# Fitting a minibinder to a xanthine dehydrogenase subunit

A surface that mixes greasy side chains with charged ones poses an awkward problem: a binder has to cover the hydrocarbon without stranding a charge away from water. The site here, formed by a helix and neighbouring strands of a bacterial putative xanthine dehydrogenase subunit A, offered just that mixture.

Target sequence: MQAEIYREIARALERGEPLALATVARTRGSTPRKTGAKMVVRADGSFFGTIGGGCGEAEVWQAAMDVLQDGKPRIVTVDLTEPTSGEDKICGGVMDVFVERIG

The starting minibinder, 94 residues long: NKPKELIEILEQNDDEQVEYLADFIESFGLTVKDFLEALEELVEKAKTSPNAYFLAHAAIFLINQLIKDPKASKKDIKEALKLLNRILDEIEAQ

Predicted structure:
Amino acid sequence: MQAEIYREIARALERGEPLALATVARTRGSTPRKTGAKMVVRADGSFFGTIGGGCGEAEVWQAAMDVLQDGKPRIVTVDLTEPTSGEDKICGGVMDVFVERIG
Amino acid sequence: NKPKELIEILEQNDDEQVEYLADFIESFGLTVKDFLEALEELVEKAKTSPNAYFLAHAAIFLINQLIKDPKASKKDIKEALKLLNRILDEIEAQ
Repeated sequence: MQAEIYREIARALERGEPLALATVARTRGSTPRKTGAKMVVRADGSFFGTIGGGCGEAEVWQAAMDVLQDGKPRIVTVDLTEPTSGEDKICGGVMDVFVERIG
Repeated sequence: NKPKELIEILEQNDDEQVEYLADFIESFGLTVKDFLEALEELVEKAKTSPNAYFLAHAAIFLINQLIKDPKASKKDIKEALKLLNRILDEIEAQ
């Protein structure tokens, strides 16, 4: 649920713990998730939420860890249209994922 | 109204906008009181705005800026976080 993402952010801020927040900003074609989907990545590498149902999340996760390290927001373009990957779900389309540091 | 302008800009997620928006907010000279009042306004909007999760995102952005303000006390930040949770409660009540 969307509310759980924001409550997780609130809990982290209460504890003084930084997070990276990834948001699907734009999609083209049939992506697994729509715009507004969110994933939260913690400094220990654990995460909550999803932006692609497994598809492309490793790339976004790495960008989130970089964002936690340097504080600079990033946009990750994830192209799921190529059938050459080992991805196993209904994955397709292209998404731009905005990743920012909170805290 | 500055808080309303900030909310509109937030809805246009873009990494260049995030950096520009932070500098823009600093140029306005918003006080801790202004941030808390903006958050209270977001609570009121949440009461009448179905599917209003953009209000929660706006609140998080304001709190993220408030944390950076050297005049903001731990009590101010705790109050701001209570308001965020109230926004979420109002959204879920619909």

The structures and binding outcomes below were all computed, with no affinity measurements behind them. Each step mutated the binder and compared the result with the baseline, the best design up to that point.

Step 1. Carrying F24Y, the binder was predicted to bind no differently from the baseline. Position 24, in binder helix 2, had no lasting contact with the target as either phenylalanine or tyrosine. The added hydroxyl apparently found no partner across the interface, and F24 stayed.

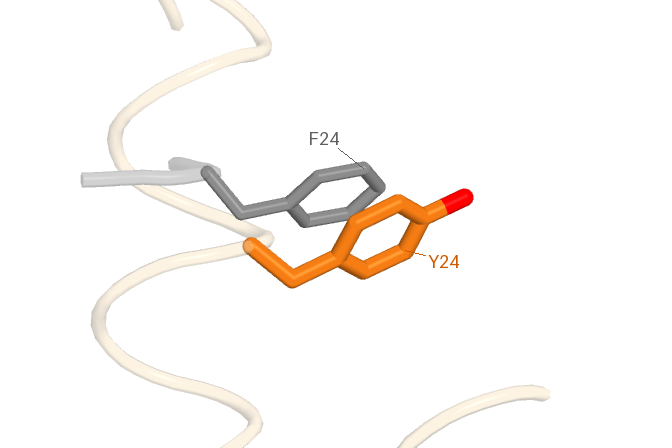
F24Y, with the old side chain in gray and the new one in orange; target residues are blue in these close-ups, though none is near enough to appear here. Each close-up shows one of several predicted models, with close polar atoms joined by dashes; the text counts only contacts that most of the models share.

Step 2. For the K2D+A56I variant, predicted binding was far worse. The binder's K2, in helix 1, had made no regular target contact, while A56, in helix 4, had rested against target Y6. The variant could not be placed reliably on the target, leaving no new contacts to inspect. A branched isoleucine may have crowded a spot suited to alanine's methyl group, but its effect could not be separated from the charge reversal.

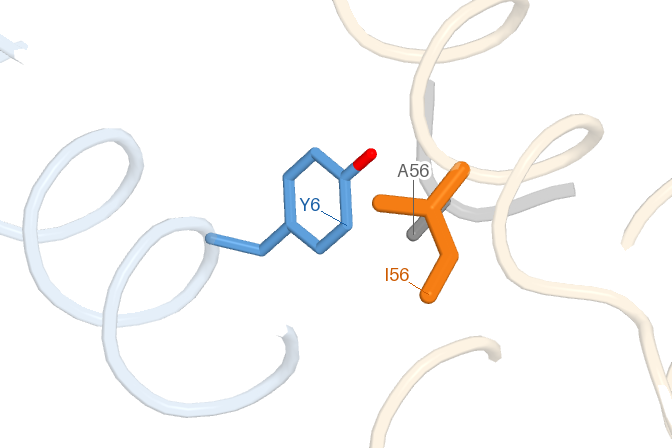
A56I beside target Y6.

Step 3. The expectation for H57F+N64S was weaker binding. In binder helix 4, H57 had leaned on target Y6, and phenylalanine extended that contact to target L21, T23 and K38. The binder's N64 had hydrogen-bonded to the backbone of target R101 and G103 and lain against I102, whereas the shorter serine only grazed G103. The wider packing may not have repaid that loss, or phenylalanine may itself have been a poor substitute for a polar ring. Neither mutation was kept.

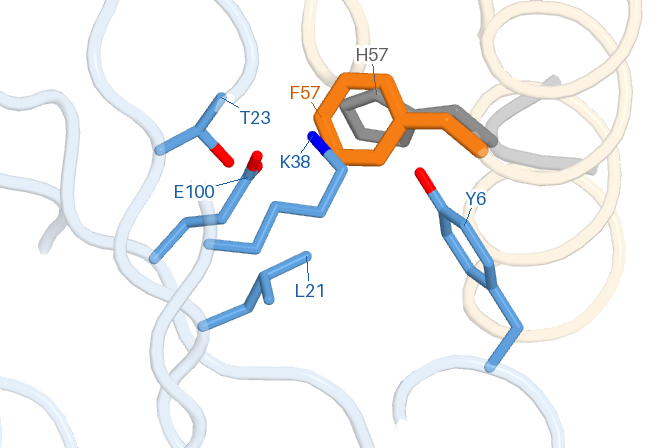
H57F among target Y6, L21, T23, K38 and E100.

Step 4. When E92Y was applied, computed binding stayed about flat. E92, in binder helix 5, had touched target A3 and formed a salt bridge with target R7; tyrosine kept only the A3 contact. The binder shifted, losing the hydrogen bond from its N85 to target R7, while its D15 gained contact with target T23 and G36 and a salt bridge with K38. Gains and losses plausibly cancelled, and E92 remained.

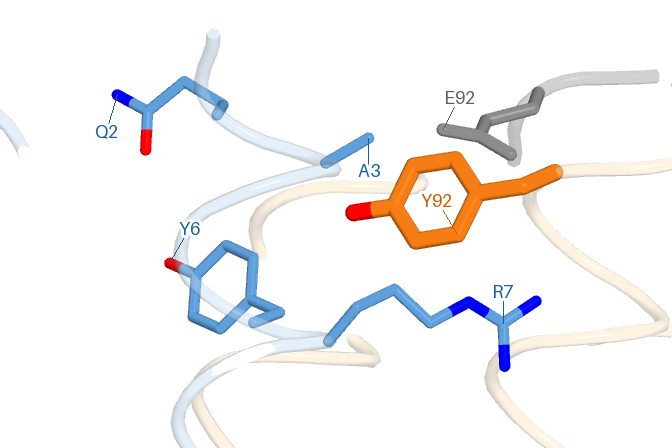
E92Y with target Q2, A3, Y6 and R7.

Step 5. The L84W variant was modelled as binding far less tightly than the baseline. L84, in binder helix 5, had sat against target A10, and with tryptophan there was no trustworthy bound arrangement. An alanine lets a neighbouring helix approach closely, so the large indole ring probably lacked room.

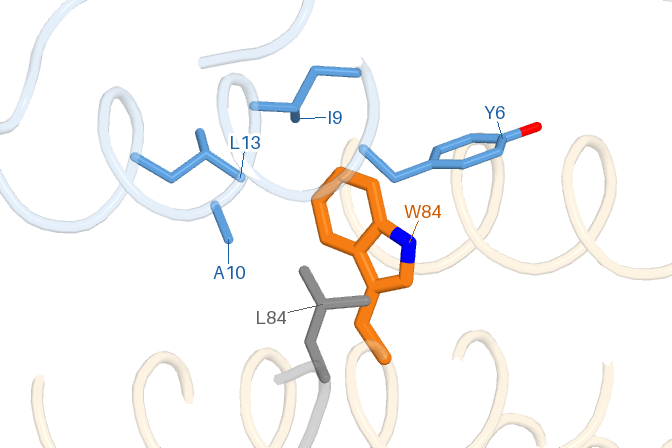
L84W with target Y6, I9, A10 and L13.

Step 6. Carrying N64T, the binder was expected to be about as strong as the baseline. Threonine preserved the contact between binder helix 4 and target I102 but gave up the hydrogen bonds to the target backbone, and the pose moved. Those bonds therefore looked dispensable, at least while the packing survived, which it had not with serine in step 3. The starting design remained the baseline.

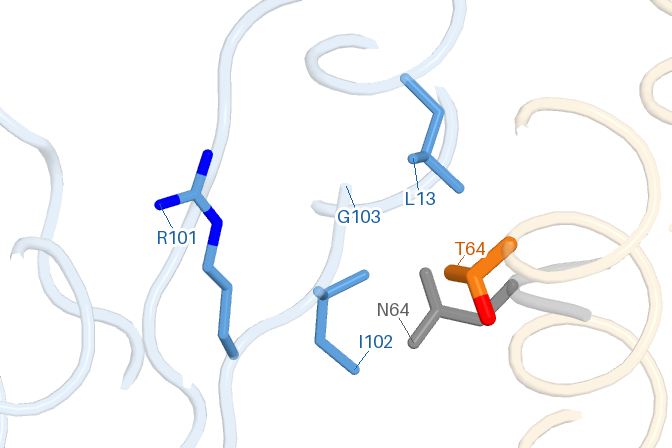
N64T near target L13, R101, I102 and G103.

Step 7. For the E19P variant, the interface was predicted to bind better. E19, in binder helix 2, had no settled target contact, but proline lay against target A25 and F98. Nearby, the binder's V18 reached target T23, and its D15 met target G36 and formed a salt bridge with K38. Proline's compact, nonpolar ring likely suited this patch of sheet, and proline is often tolerated near the beginning of a helix. E19P entered the baseline.

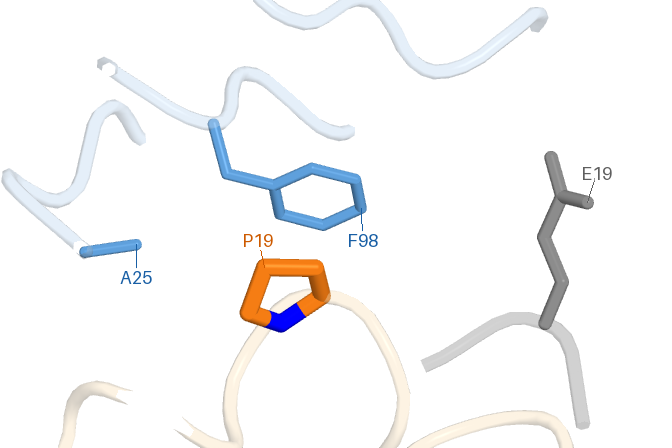
E19P with target A25 and F98, the old binder overlaid on the new pose.

Step 8. The prediction for P19D+L88I was that binding weakened. Aspartate at binder position 19 held on to target F98 but lost A25. In binder helix 5, isoleucine touched target Y6 and R7 just as L88 had. Putting a charge back on a nonpolar patch was the more visible suspect, although isoleucine's different shape could also have cost something. Both were dropped.

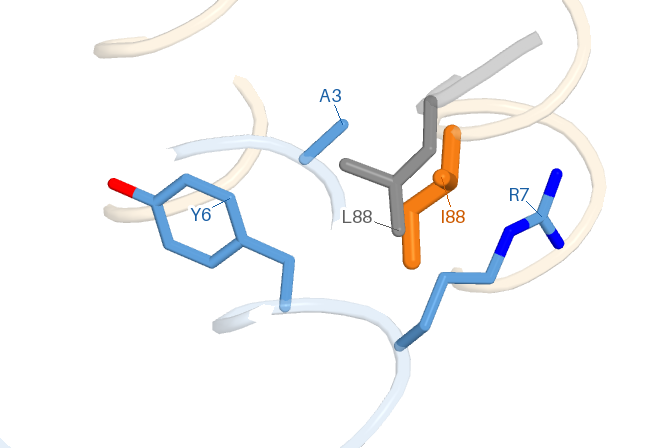
L88I with target A3, Y6 and R7.

Step 9. With P19K+A56I applied, computed binding fell steeply. The binder's P19 had covered target A25 and F98, and its A56 had met target Y6, but the variant yielded no dependable complex. A56I had now appeared in two heavy losses, always with a companion. Here, replacing proline with a long, charged lysine could have contributed as well.

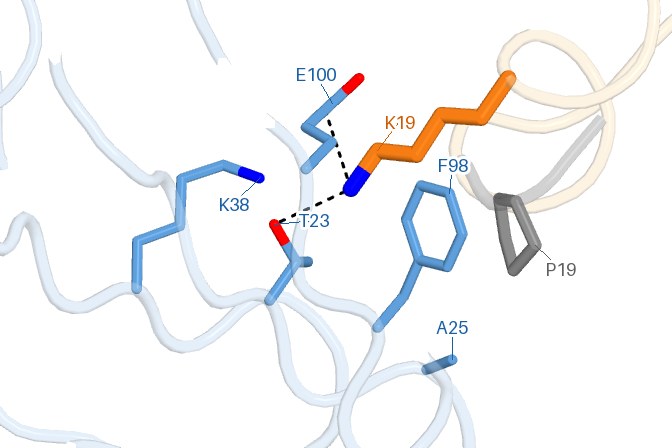
P19K with target T23, A25, K38, F98 and E100.

Step 10. The P19D+L88P variant was predicted to hold the target far less tightly than the baseline. The binder's D19 left target A25, touched I75 and F98, and formed a salt bridge with target R26. Its P88 merely brushed target Y6, where leucine had covered both Y6 and R7. The pose shifted, and binder D15 lost its salt bridge to target K38. Proline well inside a helix breaks the backbone hydrogen bonding, which could explain why this pair fared worse than the pair in step 8.

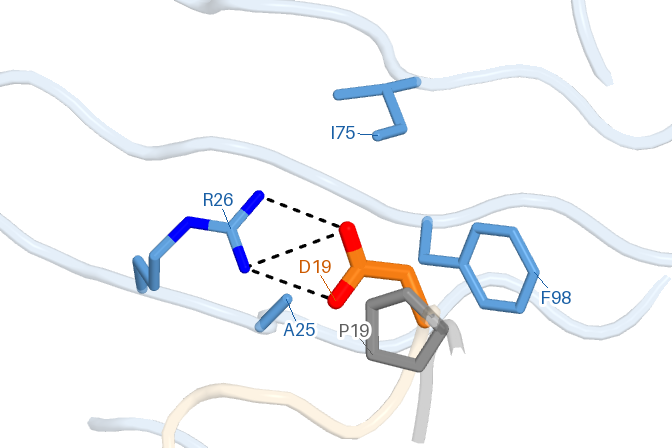
P19D with target A25, R26, I75 and F98.

Step 11. Carrying A56I+N85E, the binder was computed to be weaker than the baseline. Its I56 still met target Y6, and in helix 5, E85 turned a hydrogen bond with target R7 into a salt bridge. These contacts did not explain the decline. Isoleucine could evidently be accommodated at position 56, yet all three variants containing it had lost ground.

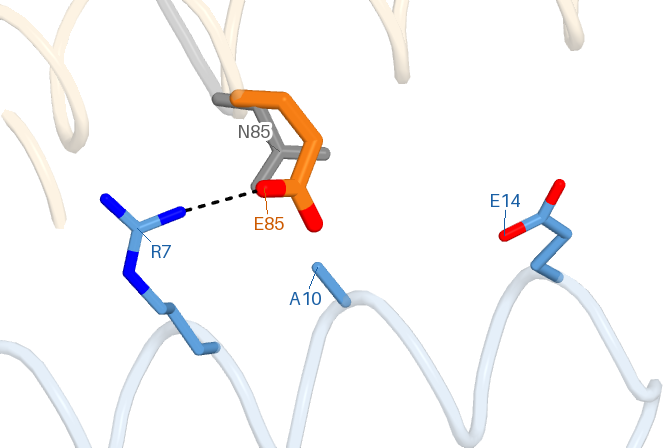
N85E with target R7, A10 and E14.

Step 12. For the V18L+Y20V variant, modelled binding was essentially unchanged. In binder helix 2, leucine touched target T23 and F98 as V18 had, and position 20 made no persistent contact before or after. Neighbouring contacts were reshuffled, with binder P19 trading target A25 for I75. Position 18 seemed to accept a slightly larger hydrocarbon without profiting from it, and the pair was not kept.

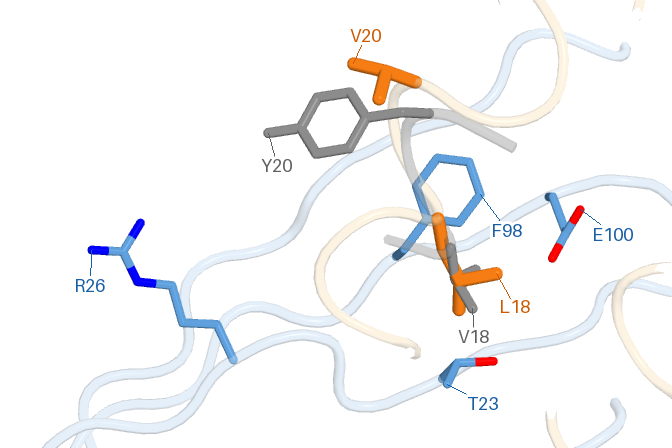
V18L+Y20V with target T23, R26, F98 and E100.

Step 13. The expectation for Y53L+I60K was greatly weakened binding. In binder helix 4, Y53 had spread across target Q2, A3 and Y6, with a backbone hydrogen bond to Y6; leucine scarcely reached Q2. The binder's I60 had nestled among target Y6, I9 and I102, while lysine lay along Y6 and L21 and paired with target E100. Binder H57 also lost its packing against target Y6 and L21. The new salt bridge was probably poor compensation for so much lost nonpolar contact, though the blame could not be divided between the mutations.

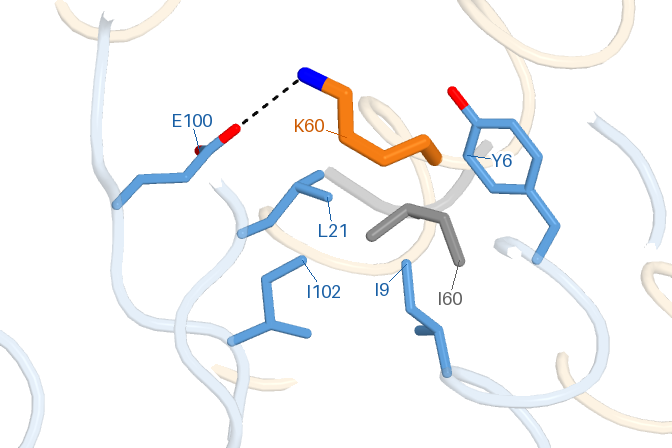
I60K among target Y6, I9, L21, E100 and I102.

Step 14. When E16S was applied, predicted binding held level. Glutamate and serine alike only skimmed target A25 and T35 from binder helix 2. The binder's N85 gained a backbone hydrogen bond with target R7, to no evident benefit. The charge at position 16 appeared unnecessary, and the baseline still carried E19P alone.

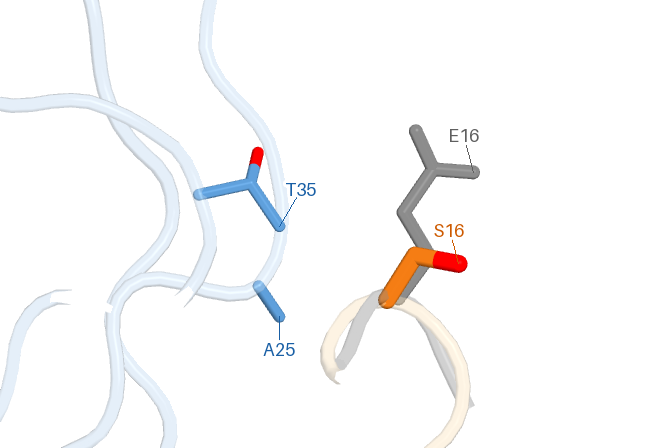
E16S near target A25 and T35.

Step 15. The E16I+D89Q variant was modelled as binding less tightly than the baseline. Isoleucine at binder position 16 lost even the faint contacts of glutamate. In binder helix 5, D89 had formed a salt bridge with target R7, which neutral glutamine hardly touched. Losing that charge pair was a plausible cause, but E16I was never tested alone, and other contacts changed too, including the loss of binder D15 against target G36.

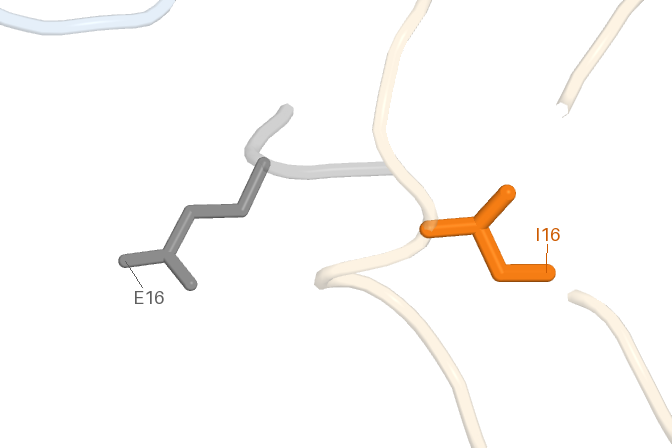
E16I, with the old binder overlaid on the new pose and no target residue near enough to draw.

Step 16. Carrying I60V+L81I, the binder was predicted to be stronger than the baseline. Its V60, in helix 4, kept target Y6, I9 and I102 as partners, and its I81, in helix 5, kept target L13 and E14. Among other changes, binder I63 reached target L13, and binder H57 exchanged a hydrogen bond to target K38 for one to Y6. Subtly reshaped hydrocarbons may have let the helices settle more comfortably, though neither mutation could be credited alone. Both joined the baseline.

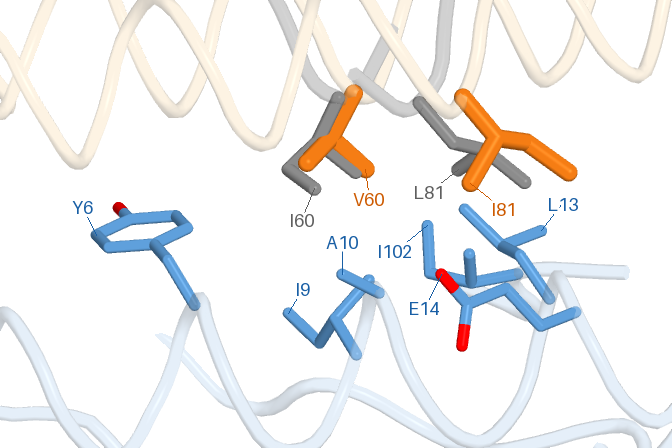
I60V+L81I with target Y6, I9, A10, L13, E14 and I102.

Step 17. For the E16S+F61I variant, computed binding was better. Binder position 16 still only skimmed target A25 and T35. In binder helix 4, F61 had pressed against target E100, whereas isoleucine lightly brushed E100 and I102. The binder's H57 went from packing against target K38 to hydrogen-bonding with it. E16S had been neutral on the earlier baseline, making F61I the likelier contributor, perhaps by clearing a bulky ring away from a polar cluster. Both mutations were carried forward.

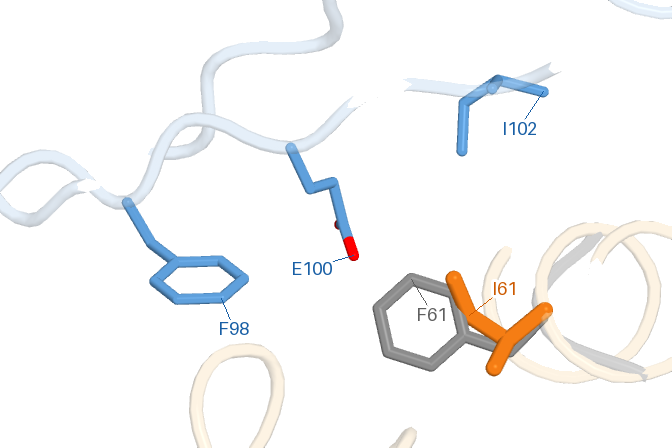
F61I with target F98, E100 and I102.

Step 18. The prediction for I81W+L84W was much weaker binding. Both tryptophans in binder helix 5 kept their predecessors' partners, with W81 adding target A10 and W84 adding target Y6. However, binder I63 came away from target L13, and binder N64 and N85 lost backbone hydrogen bonds with target R101 and R7, respectively. The big rings probably propped the surfaces apart, in keeping with step 5, and the baseline stood.

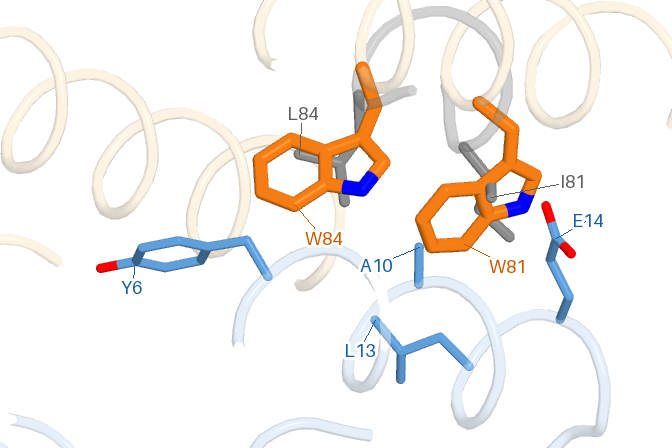
I81W+L84W with target Y6, A10, L13 and E14.

The best design overall came from step 17. It carried E16S+E19P+I60V+F61I+L81I, had a confidently modelled interface, and was predicted to bind far better than the start.

Its sequence: NKPKELIEILEQNDDSQVPYLADFIESFGLTVKDFLEALEELVEKAKTSPNAYFLAHAAVILINQLIKDPKASKKDIKEAIKLLNRILDEIEAQ

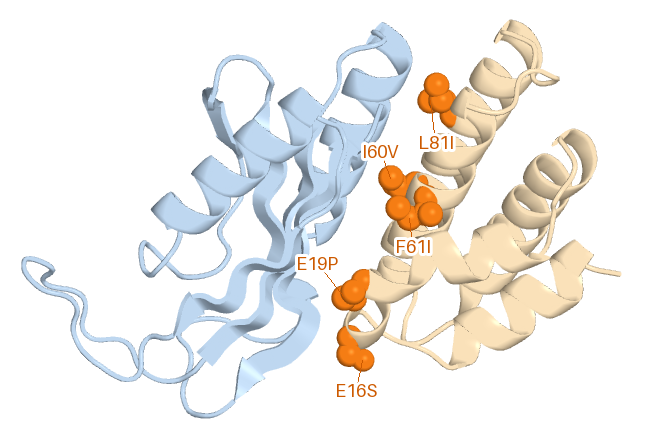
The whole final complex, with the target in pale blue, the binder in pale orange and the side chains that differ from the start as orange spheres.

On this target, the predictions favored a close fit around the helix bearing Y6. Binder Y53, A56, H57, V60 and L88 surrounded that tyrosine, while binder L84, I63 and I81 covered target A10, L13 and E14 further along. The preferred set was an aromatic ring at 53, a small residue at 56, and moderately sized aliphatic side chains at 60, 81, 84 and 88, although most of that evidence came from paired mutations. Against the target's sheet, the predictions favored proline at binder position 19, with valine or leucine at 18.

Polar partners completed the favored interface. Binder N85, D89 and E92 gathered around target R7, binder D15 paired with target K38, and binder H57 hydrogen-bonded to target Y6, K38 and E100, with isoleucine nearby at binder position 61. The acid at binder position 89 looked more valuable than the one at 92, and position 64 accepted asparagine or threonine.

The clearest thing to avoid was tryptophan at binder position 84. Predicted binding also suffered with a charge at 19, and in combinations containing isoleucine at 56, lysine at 60 or proline at 88. An extra salt bridge or a larger side chain was no guarantee of improvement: the predictions favored residues that fitted their own spot and let their neighbours reach the target.